# An antibody interface with a lipocalin-like protein

A tyrosine sits on a helix of the target, a lipocalin-like domain-containing protein from *Paraburkholderia*. In the starting antibody Fv, all three heavy-chain binding loops (CDRs) touch it, while the light chain spreads across nearby strands and loops.

Target sequence: MTGHKFFAYVALTLTASASVCAAQTPHATINDFVGNWVVTDVIDYADISGGIPEAKRLLGMTMTITPQSMSFDSETCKPNTGFTVKRIDTLSALKYQFGLRMNETGLPATTVVVDSDNCFAVFRMDANRIVFGWDGIIVRALRDQ

Starting design: VH: QVQLQESGPGLVKPSETLSLTCTVSGFSISDYFWHWVRQAPGKGLEWLGVILDTDDTNYNTPFTSRLTISVDTSKNQFSLKLSSVTAADTAVYYCARDDEMTLDHWGQGTLVTVSS VL: EIVLTQSPDFQSVTPKEKVTITCRASQSIITNLHWYQQKPDQSPKLLIKHRSHLQSGIPSRFSGSGSGTDFTLTINSLEAEDAATYYCQQDSLYSTTFGQGTKLEIK

Backbone model:
């Protein structure tokens, strides 16, 4: 679904007050997300027919992110205009993307998302973990070393 | 039951502002996100935009300079303003509820005709 | 920027037939495709969400499949009441797009 409301926070983070914080915060890029990420947890799932059996099937699967593509569950997407990396308000994004009323994901209140016209939105939890949705199922994945 | 009802003038003159309101019943408007979609006579569905919060909106690219979507939580309503209208803006306008990035409830639609 | 192209634009169908409607995305959209039904003079109605999941209350003769760029809505054993226009819809965090529609009529 469309979720295009979050830019106000990113823009304001780059302003004068946020410049003290922004000067101390590196600019996030797709390279921070590049790699293999193994699903370790199912956080929640929508009212979909796949339910618990589909949710369990995702455990141990790998999301692969390159500068040009994402791959998961034998699907690959390659956005023509590339990926956009933005800082967003987490609760708003979770409400929009998943219908969640509360942040059950462990994501920080403001997080970094990788977005595009046609790939998954992938949310950064911390240096070693991401959160993303697959077919109505919300998962957390750990960086595979 | 969730009900959405569009209201506003059915006739708008060219170059003026088209203004519609969607009244929501059955749920608090702050619990969901809300879309406007239109359909020109004999044509397909065209997404206009979504409002997620008072200052959180997102508009389809062709409409970014002309479209404003707003919410009034005290009246449980959200609204559409489309400025500088032409005959090409003649359409049935729908409001719809977002649930998990799908539009699961729709108003009945209201025809707005742009004519001199 | 994502374009959804449905096929066919129009189909005259006979009750009890199996009907297949396709939606092709200009780029892979993975599984983020939804289907809506719009009967004459009515509002659209959500039919299938996330490529294959029937909305509550939708008859089991409707099914959806596909992934990536090619998606299919199937009506197994068409009923007269299924005469409508069908739209696919793709979403992303920042935008939504509808296909141009497929009109089914009872011949």
């Amino acid at each position: 679904m469309t979720g295009h409301k979050f830019f106000a926070y990113v823009a304001l983070t780059l302003t004068a007050s946020a410049s003290v914080c922004a000067a101390q915060t590196p600019h996030a890029t797709i390279n921070d997300f590049v790699g293999n990420w193994v699903v370790t947890d199912v956080i929640d799932y929508a009212d979909i027919s796949g339910g618990i059996p589909e949710a369990k099937r995702l455990l141990g699967m790998t999301m692969t992110i390159t500068p040009q593509s994402m791959s998961f569950d034998s699907e690959t997407c390659k956005p023509n205009t590339g990926f956009t990396v933005k800082r967003i308000d987490t609760l708003s994004a979770l409400k929009y993307q998943f219908g969640l009323r509360m942040n059950e994901t462990g994501l920080p209140a403001t997080t970094v998302v990788v977005d595009s016209d046609n790939c998954f939105a992938v949310f950064r939890m911390d240096a070693n973990r991401i959160v993303f949705g697959w077919d109505g199922i919300i998962v957390r994945a750990l960086r595979d070393q | 039951q969730v009900q959405l009802q569009e209201s506003g003038p059915g006739l708008v003159k060219p170059s003026e502002t088209l203004s519609l309101t969607c009244t929501v019943s059955g749920f608090s408007i702050s619990d969901y996100f809300w879309h406007w979609v239109r359909q020109a006579p004999g044509k397909g569905l065209e997404w206009l935009g979504v409002i997620l919060d008072t200052d959180d909106t997102n508009y389809n690219t062709p409409f970014t300079s002309r479209l404003t979507i707003s919410v009034d939580t005290s009246k449980n309503q959200f609204s559409l303003k489309l400025s500088s209208v032409t005959a090409a803006d003649t359409a049935v306008y729908y409001c719809a509820r977002d649930d998990e990035m799908t539009l699961d409830h729709w108003g009945q639609g209201t025809l707005v005709t742009v004519s001199s | 920027e994502i374009v959804l192209t449905q096929s066919p634009d129009f189909q005259s169908v006979t009750p009890k037939e199996k009907v297949t409607i396709t939606c092709r995305a200009s780029q892979s959209i993975i599984t983020n495709l939804h289907w809506y039904q719009q009967k004459p003079d009515q509002s659209p109605k959500l039919l299938i969400k996330h490529r294959s999941h029937l909305q509550s209350g939708i008859p089991s003769r409707f099914s959806g499949s596909g992934s990536g760029t090619d998606f299919t809505l199937t009506i197994n054993s068409l009923e007269a009441e299924d005469a409508a226009t069908y739209y696919c819809q793709q979403d992303s965090l920042y935008s939504t797009t509808f296909g141009q529609g497929t009109k089914l009529e009872i011949k």

Every structure and every effect on binding described here comes from computational prediction, not measurement. Antibody residues carry H: or L: for the heavy or light chain, and target residues have no prefix. Numbering runs sequentially along each chain. Each mutant is built from and compared with the template, the best design so far.

## The light chain's hydrophobic contacts

The first mutant combines H:D56W with L:I30V. In CDR-H2, H:D56 only grazes K5 and S92, whereas L:I30 in CDR-L1 rests against E75, C77, F120 and W134.

Predicted binding is reduced, and the template stays. The complex cannot be modelled with confidence, so the new contacts are unknown. Valine may underfill a largely hydrophobic patch, or tryptophan may crowd the interface's edge.

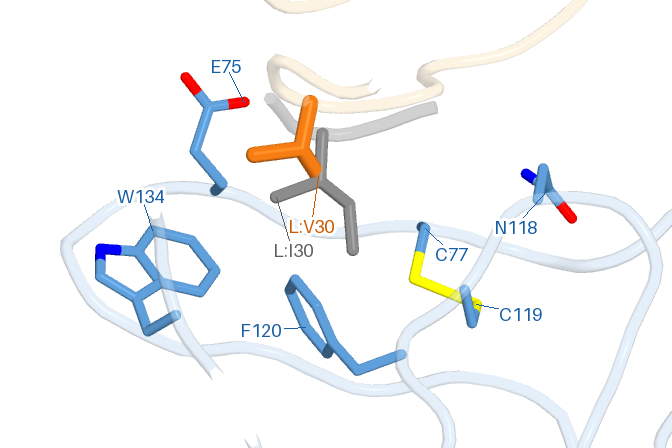
L:I30V beside E75, C77, F120 and W134, with the old side chain in gray, the new one in orange and target residues in blue. Throughout, dashed lines are the polar contacts of just the one model drawn; the text counts only contacts that most of the models share.

L:L93I alters a CDR-L3 leucine that lies against the strand residues V113 and D115. This mutant is expected to be a weaker binder and is set aside. It yields no reliable model, but since leucine and isoleucine are isomers, shape is the likely cause: branching nearer the backbone may fit poorly here.

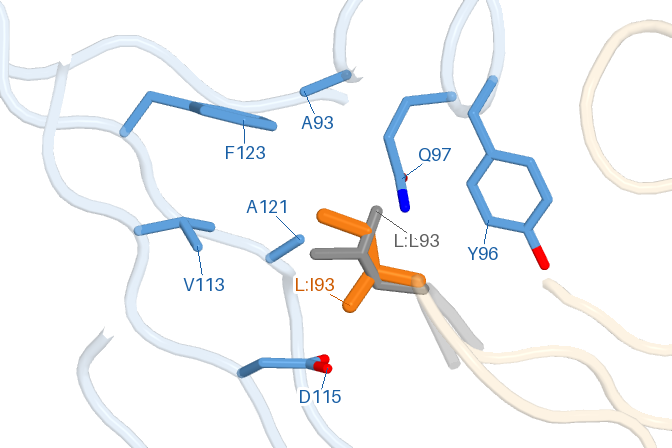
L:L93I near Y96, V113, D115 and F123.

## The Y96 helix and its flanking loops

H:D98N replaces an acid with an amide in CDR-H3, where the aspartate makes only glancing contact with the helix tyrosine, Y96. Predicted binding is greatly improved, and this mutant becomes the template.

The antibody shifts, and H:N98 settles against Y96 and hydrogen-bonds to its backbone. H:M101 gains a backbone-to-backbone hydrogen bond with Y96, L:D91 also bonds to that tyrosine, and H:F33 reaches S92. Asparagine can donate a hydrogen bond and costs less to bury than charged aspartate, which probably lets the loops close around the helix.

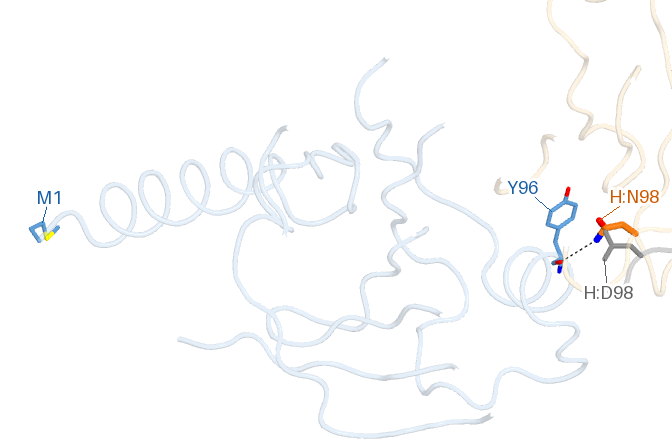
H:D98N with target residues M1 and Y96.

Next, H:F33D is paired with L:Q27M. The CDR-H1 phenylalanine covers S92, K95 and Y96. The CDR-L1 glutamine hydrogen-bonds to K78 and N80 and touches P79 and N118.

Predicted binding is essentially unchanged, so neither mutation is kept. H:D33 retains Y96 and L:M27 retains N80 and N118, but light-chain contacts with E75 and C77 are lost. Meanwhile H:S30 bonds to K95, and H:D53 gains a hydrogen bond to S92 and a salt bridge with K95. Gains and losses plausibly cancel.

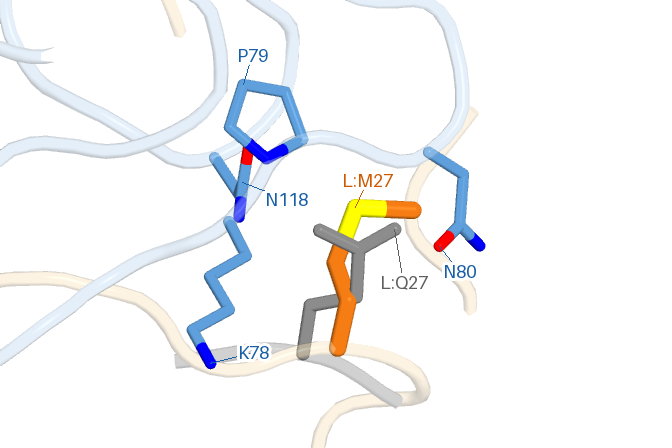
L:Q27M beside K78, P79, N80 and N118.

L:S95T adds a methyl group to a CDR-L3 serine that just brushes Y96. It leaves predicted binding about the same and is not carried forward. Threonine is equally peripheral, which suggests that the methyl has little to engage.

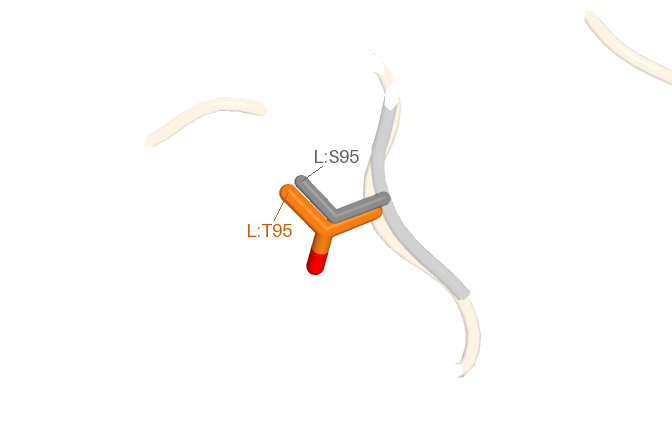
L:S95T, with no target residue close enough to be drawn.

H:N98K and L:H53A replace the asparagine bonded to the Y96 backbone and a CDR-L2 histidine that leans on I48. The pair is expected to bind about as well as the template, which is retained.

H:K98 still touches and hydrogen-bonds to Y96, though no longer to its backbone, and L:A53 scarcely reaches D47 and I48. New bonds from H:Y32 and H:D99 to R101 may compensate. The tolerance of lysine suggests that losing the negative charge at H:98 matters more than making one particular bond.

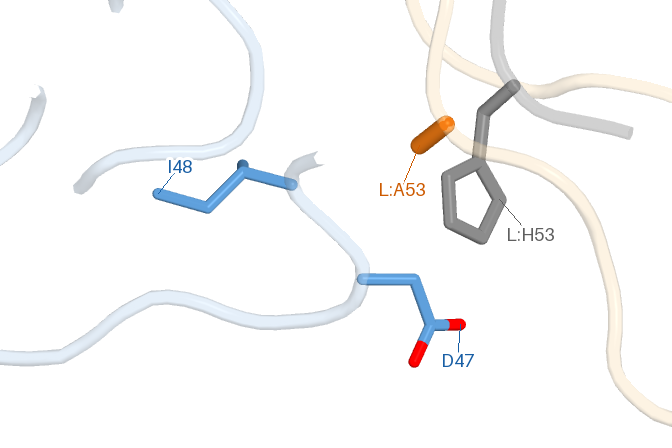
L:H53A beside D47 and I48.

Another mutant carries H:E100L and L:Y94V. In CDR-H3, H:E100 lies against F98. In CDR-L3, L:Y94 rests on Y96 and hydrogen-bonds to the backbone of A93.

This is expected to be a much weaker binder, and it is dropped. H:L100 keeps the F98 contact, but the antibody shifts, leaving L:V94 only loosely near D115, S116 and D117. H:N98 also loses its bond to the Y96 backbone. Removing an aromatic neighbor of Y96 is a plausible cause, although the leucine may contribute.

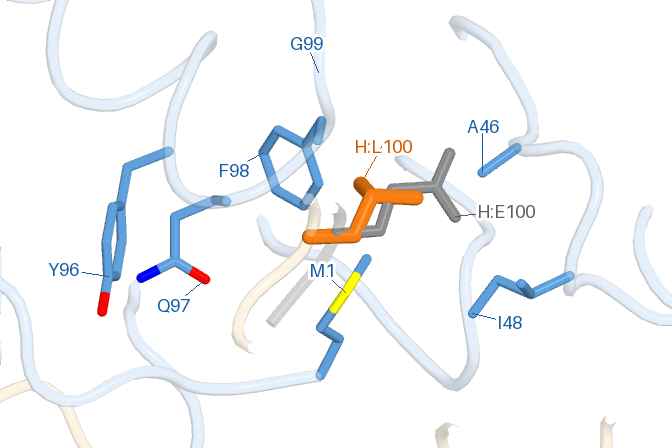
H:E100L near I48, Y96, Q97 and F98.

H:E100R with L:S95P changes the same glutamate on F98, along with the serine at the fringe of Y96. Predicted binding is sharply reduced, and the template stands.

H:R100 now forms a salt bridge with D44, bonds to the Y45 backbone and touches A46. In the displaced complex, H:F33 leaves S92 and Y96, H:N98 loses its backbone bond, and L:P95 has no lasting contact. Arginine may draw CDR-H3 away, or proline may distort CDR-L3. Either way, a new salt bridge does not guarantee a better interface.

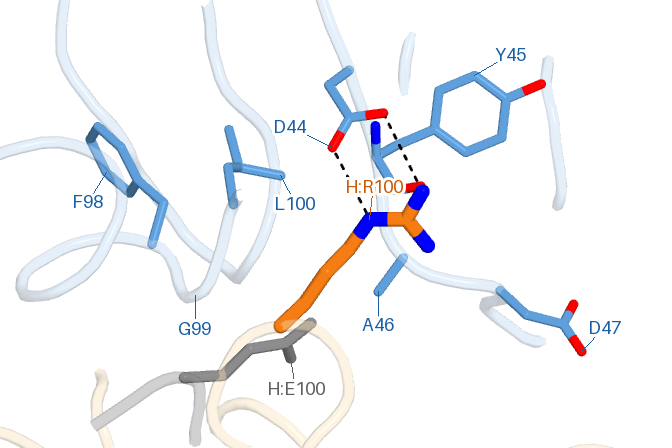
H:E100R near D44, Y45, A46 and F98.

L:H53R and L:Y94W enlarge the histidine on I48 and the tyrosine on A93 and Y96. With predicted binding effectively unchanged, neither is adopted.

L:R53 extends along D47, I48 and S49 and bonds to the D47 backbone, while L:W94 covers S92, A93 and Y96. Hydrogen bonds lost from H:N98 and L:Q27 may offset these gains. Unlike valine, tryptophan preserves the Y96 contact, consistent with a preference for an aromatic ring at L:94.

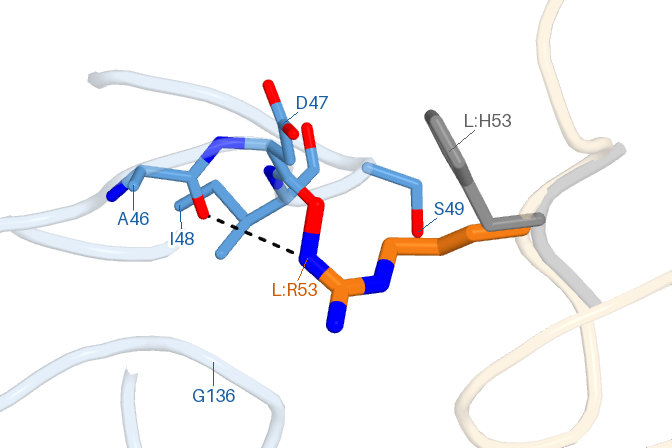
L:H53R alongside D47, I48 and S49.

L:I29Y places a large ring in CDR-L1, where isoleucine only skims N118. The mutant is expected to be a weaker binder and is discarded.

The tyrosine makes little contact with E75 or N118. L:Q27 loses hydrogen bonds to K78 and N80, and L:S28 trades its C77 contact for a bond to the T76 backbone. The added bulk probably disturbs the loop that positions these neighbors.

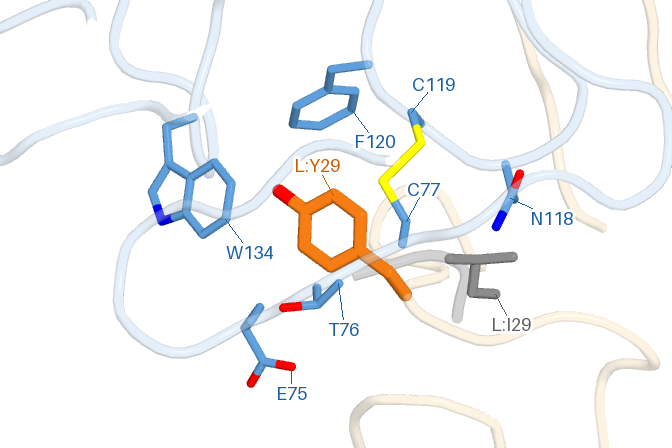
L:I29Y near E75, T76, C77 and N118.

## Charged patches around K95, D135 and D117

H:D31N and L:D91S each remove a negative charge. H:D31 in CDR-H1 bonds through its backbone to R101, and L:D91 in CDR-L3 touches and hydrogen-bonds to Y96.

Predicted binding shows no clear change, so the template is kept. The H:N31 backbone bonds to K95 instead, L:S91 has no stable contact, and H:L52 moves against Y96. Neither carboxylate appears essential.

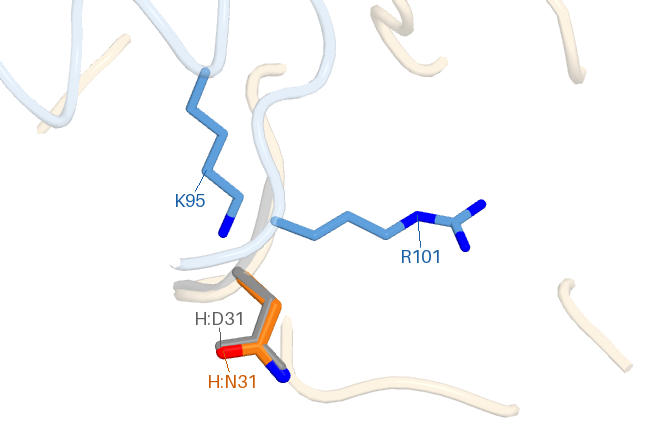
H:D31N with K95 and R101.

L:D91S is then combined with L:S52K. The aspartate contacts Y96 as before, while the CDR-L2 serine has no consistent partner on the target. Predicted binding is improved, and both mutations enter the template.

L:K52 forms a salt bridge with D135, and L:S91 again lacks a stable contact. Because L:D91S gives no gain alongside H:D31N, the lysine is the likelier contributor, its long, positive side chain reaching an acid that serine cannot. It is not tested alone, however.

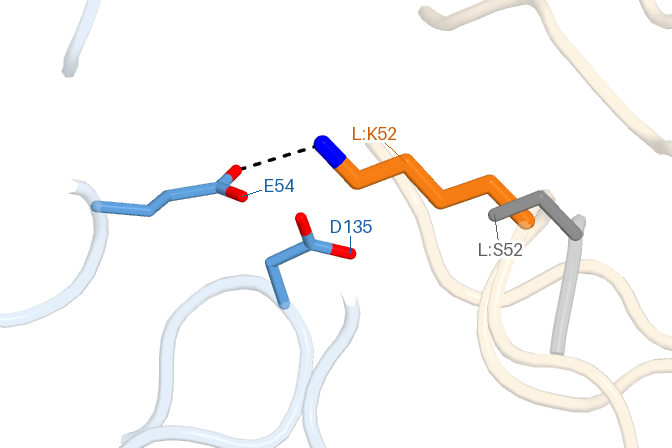
L:S52K with E54 and D135.

H:F33P and H:E100G shrink two side chains facing the helix: the phenylalanine on S92, K95 and Y96, and the glutamate on F98. The mutant is expected to be a stronger binder and becomes the template.

H:P33 still meets K95 and Y96, and H:G100 lightly skirts the stretch from K95 to G99. H:D53 gains a hydrogen bond to S92 and a salt bridge with K95, as it does in the mutant containing H:F33D. A smaller residue at H:33 may therefore let CDR-H2 approach, and glycine may ease the fit of CDR-H3. Their contributions cannot be separated.

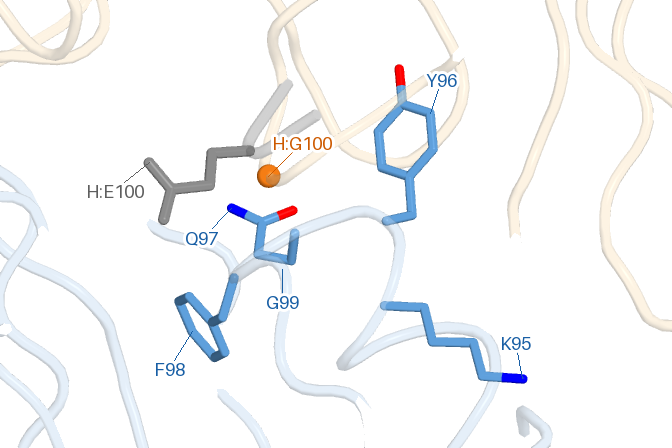
H:E100G beside K95, Y96, Q97, F98 and G99.

L:R51Q and L:L93K replace a CDR-L2 arginine paired with D135 and the leucine on V113 and D115. Predicted binding is reduced, so neither is carried forward.

L:Q51 loses hold of the target. L:K93 gains a hydrogen bond to T84 and a salt bridge with D117, but gives up V113. These polar contacts apparently fail to repay the loss of the D135 bridge, the hydrophobic fit, or both.

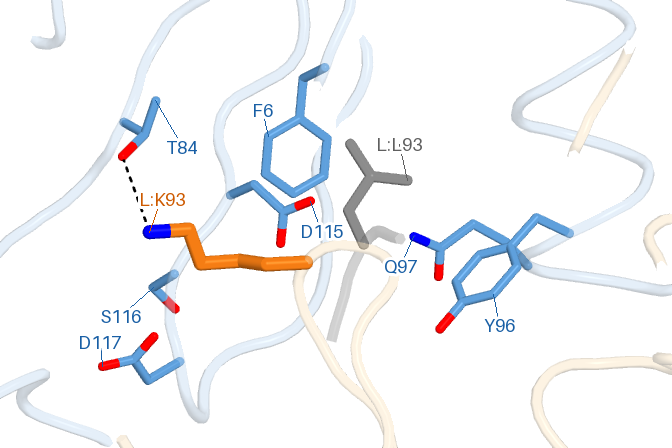
L:L93K near T84, D115, S116 and D117.

## The whole interface

The best design carries H:F33P, H:D98N, H:E100G, L:S52K and L:D91S. Its interface is modelled with confidence, and it is expected to be a much stronger binder than the starting design.

Final design: VH: QVQLQESGPGLVKPSETLSLTCTVSGFSISDYPWHWVRQAPGKGLEWLGVILDTDDTNYNTPFTSRLTISVDTSKNQFSLKLSSVTAADTAVYYCARNDGMTLDHWGQGTLVTVSS VL: EIVLTQSPDFQSVTPKEKVTITCRASQSIITNLHWYQQKPDQSPKLLIKHRKHLQSGIPSRFSGSGSGTDFTLTINSLEAEDAATYYCQQSSLYSTTFGQGTKLEIK

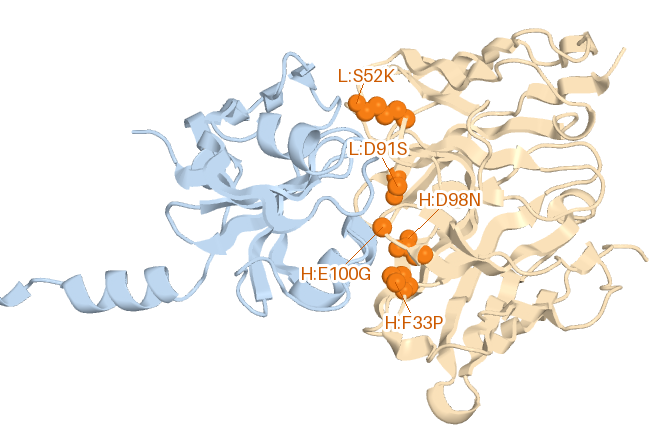
The final complex, with the target in pale blue, the antibody in pale orange and side chains that differ from the start as orange spheres.

The predictions favor a binder that surrounds Y96. The clearest preference is for asparagine over aspartate at H:98. Small residues at H:33 and H:100 are favored as a pair, with H:D53 engaging S92 and K95, and an aromatic ring appears to suit L:94. In the final model, H:H35, H:M101, L:S91 and L:S95 also contact Y96.

On the light chain, the predictions favor positive side chains at L:51 and L:52, which both pair with D135, the lysine also reaching E54. Leucine is preferred at L:93 against V113 and D115. So is isoleucine at L:29 and, less certainly, at L:30 against C77 and F120.

The models argue against tyrosine at L:29 and isoleucine at L:93. They also disfavor H:D56W with L:I30V, and L:R51Q with L:L93K. The largest predicted losses come from H:E100L with L:Y94V and from H:E100R with L:S95P, pairs that shift the antibody and break contacts around Y96.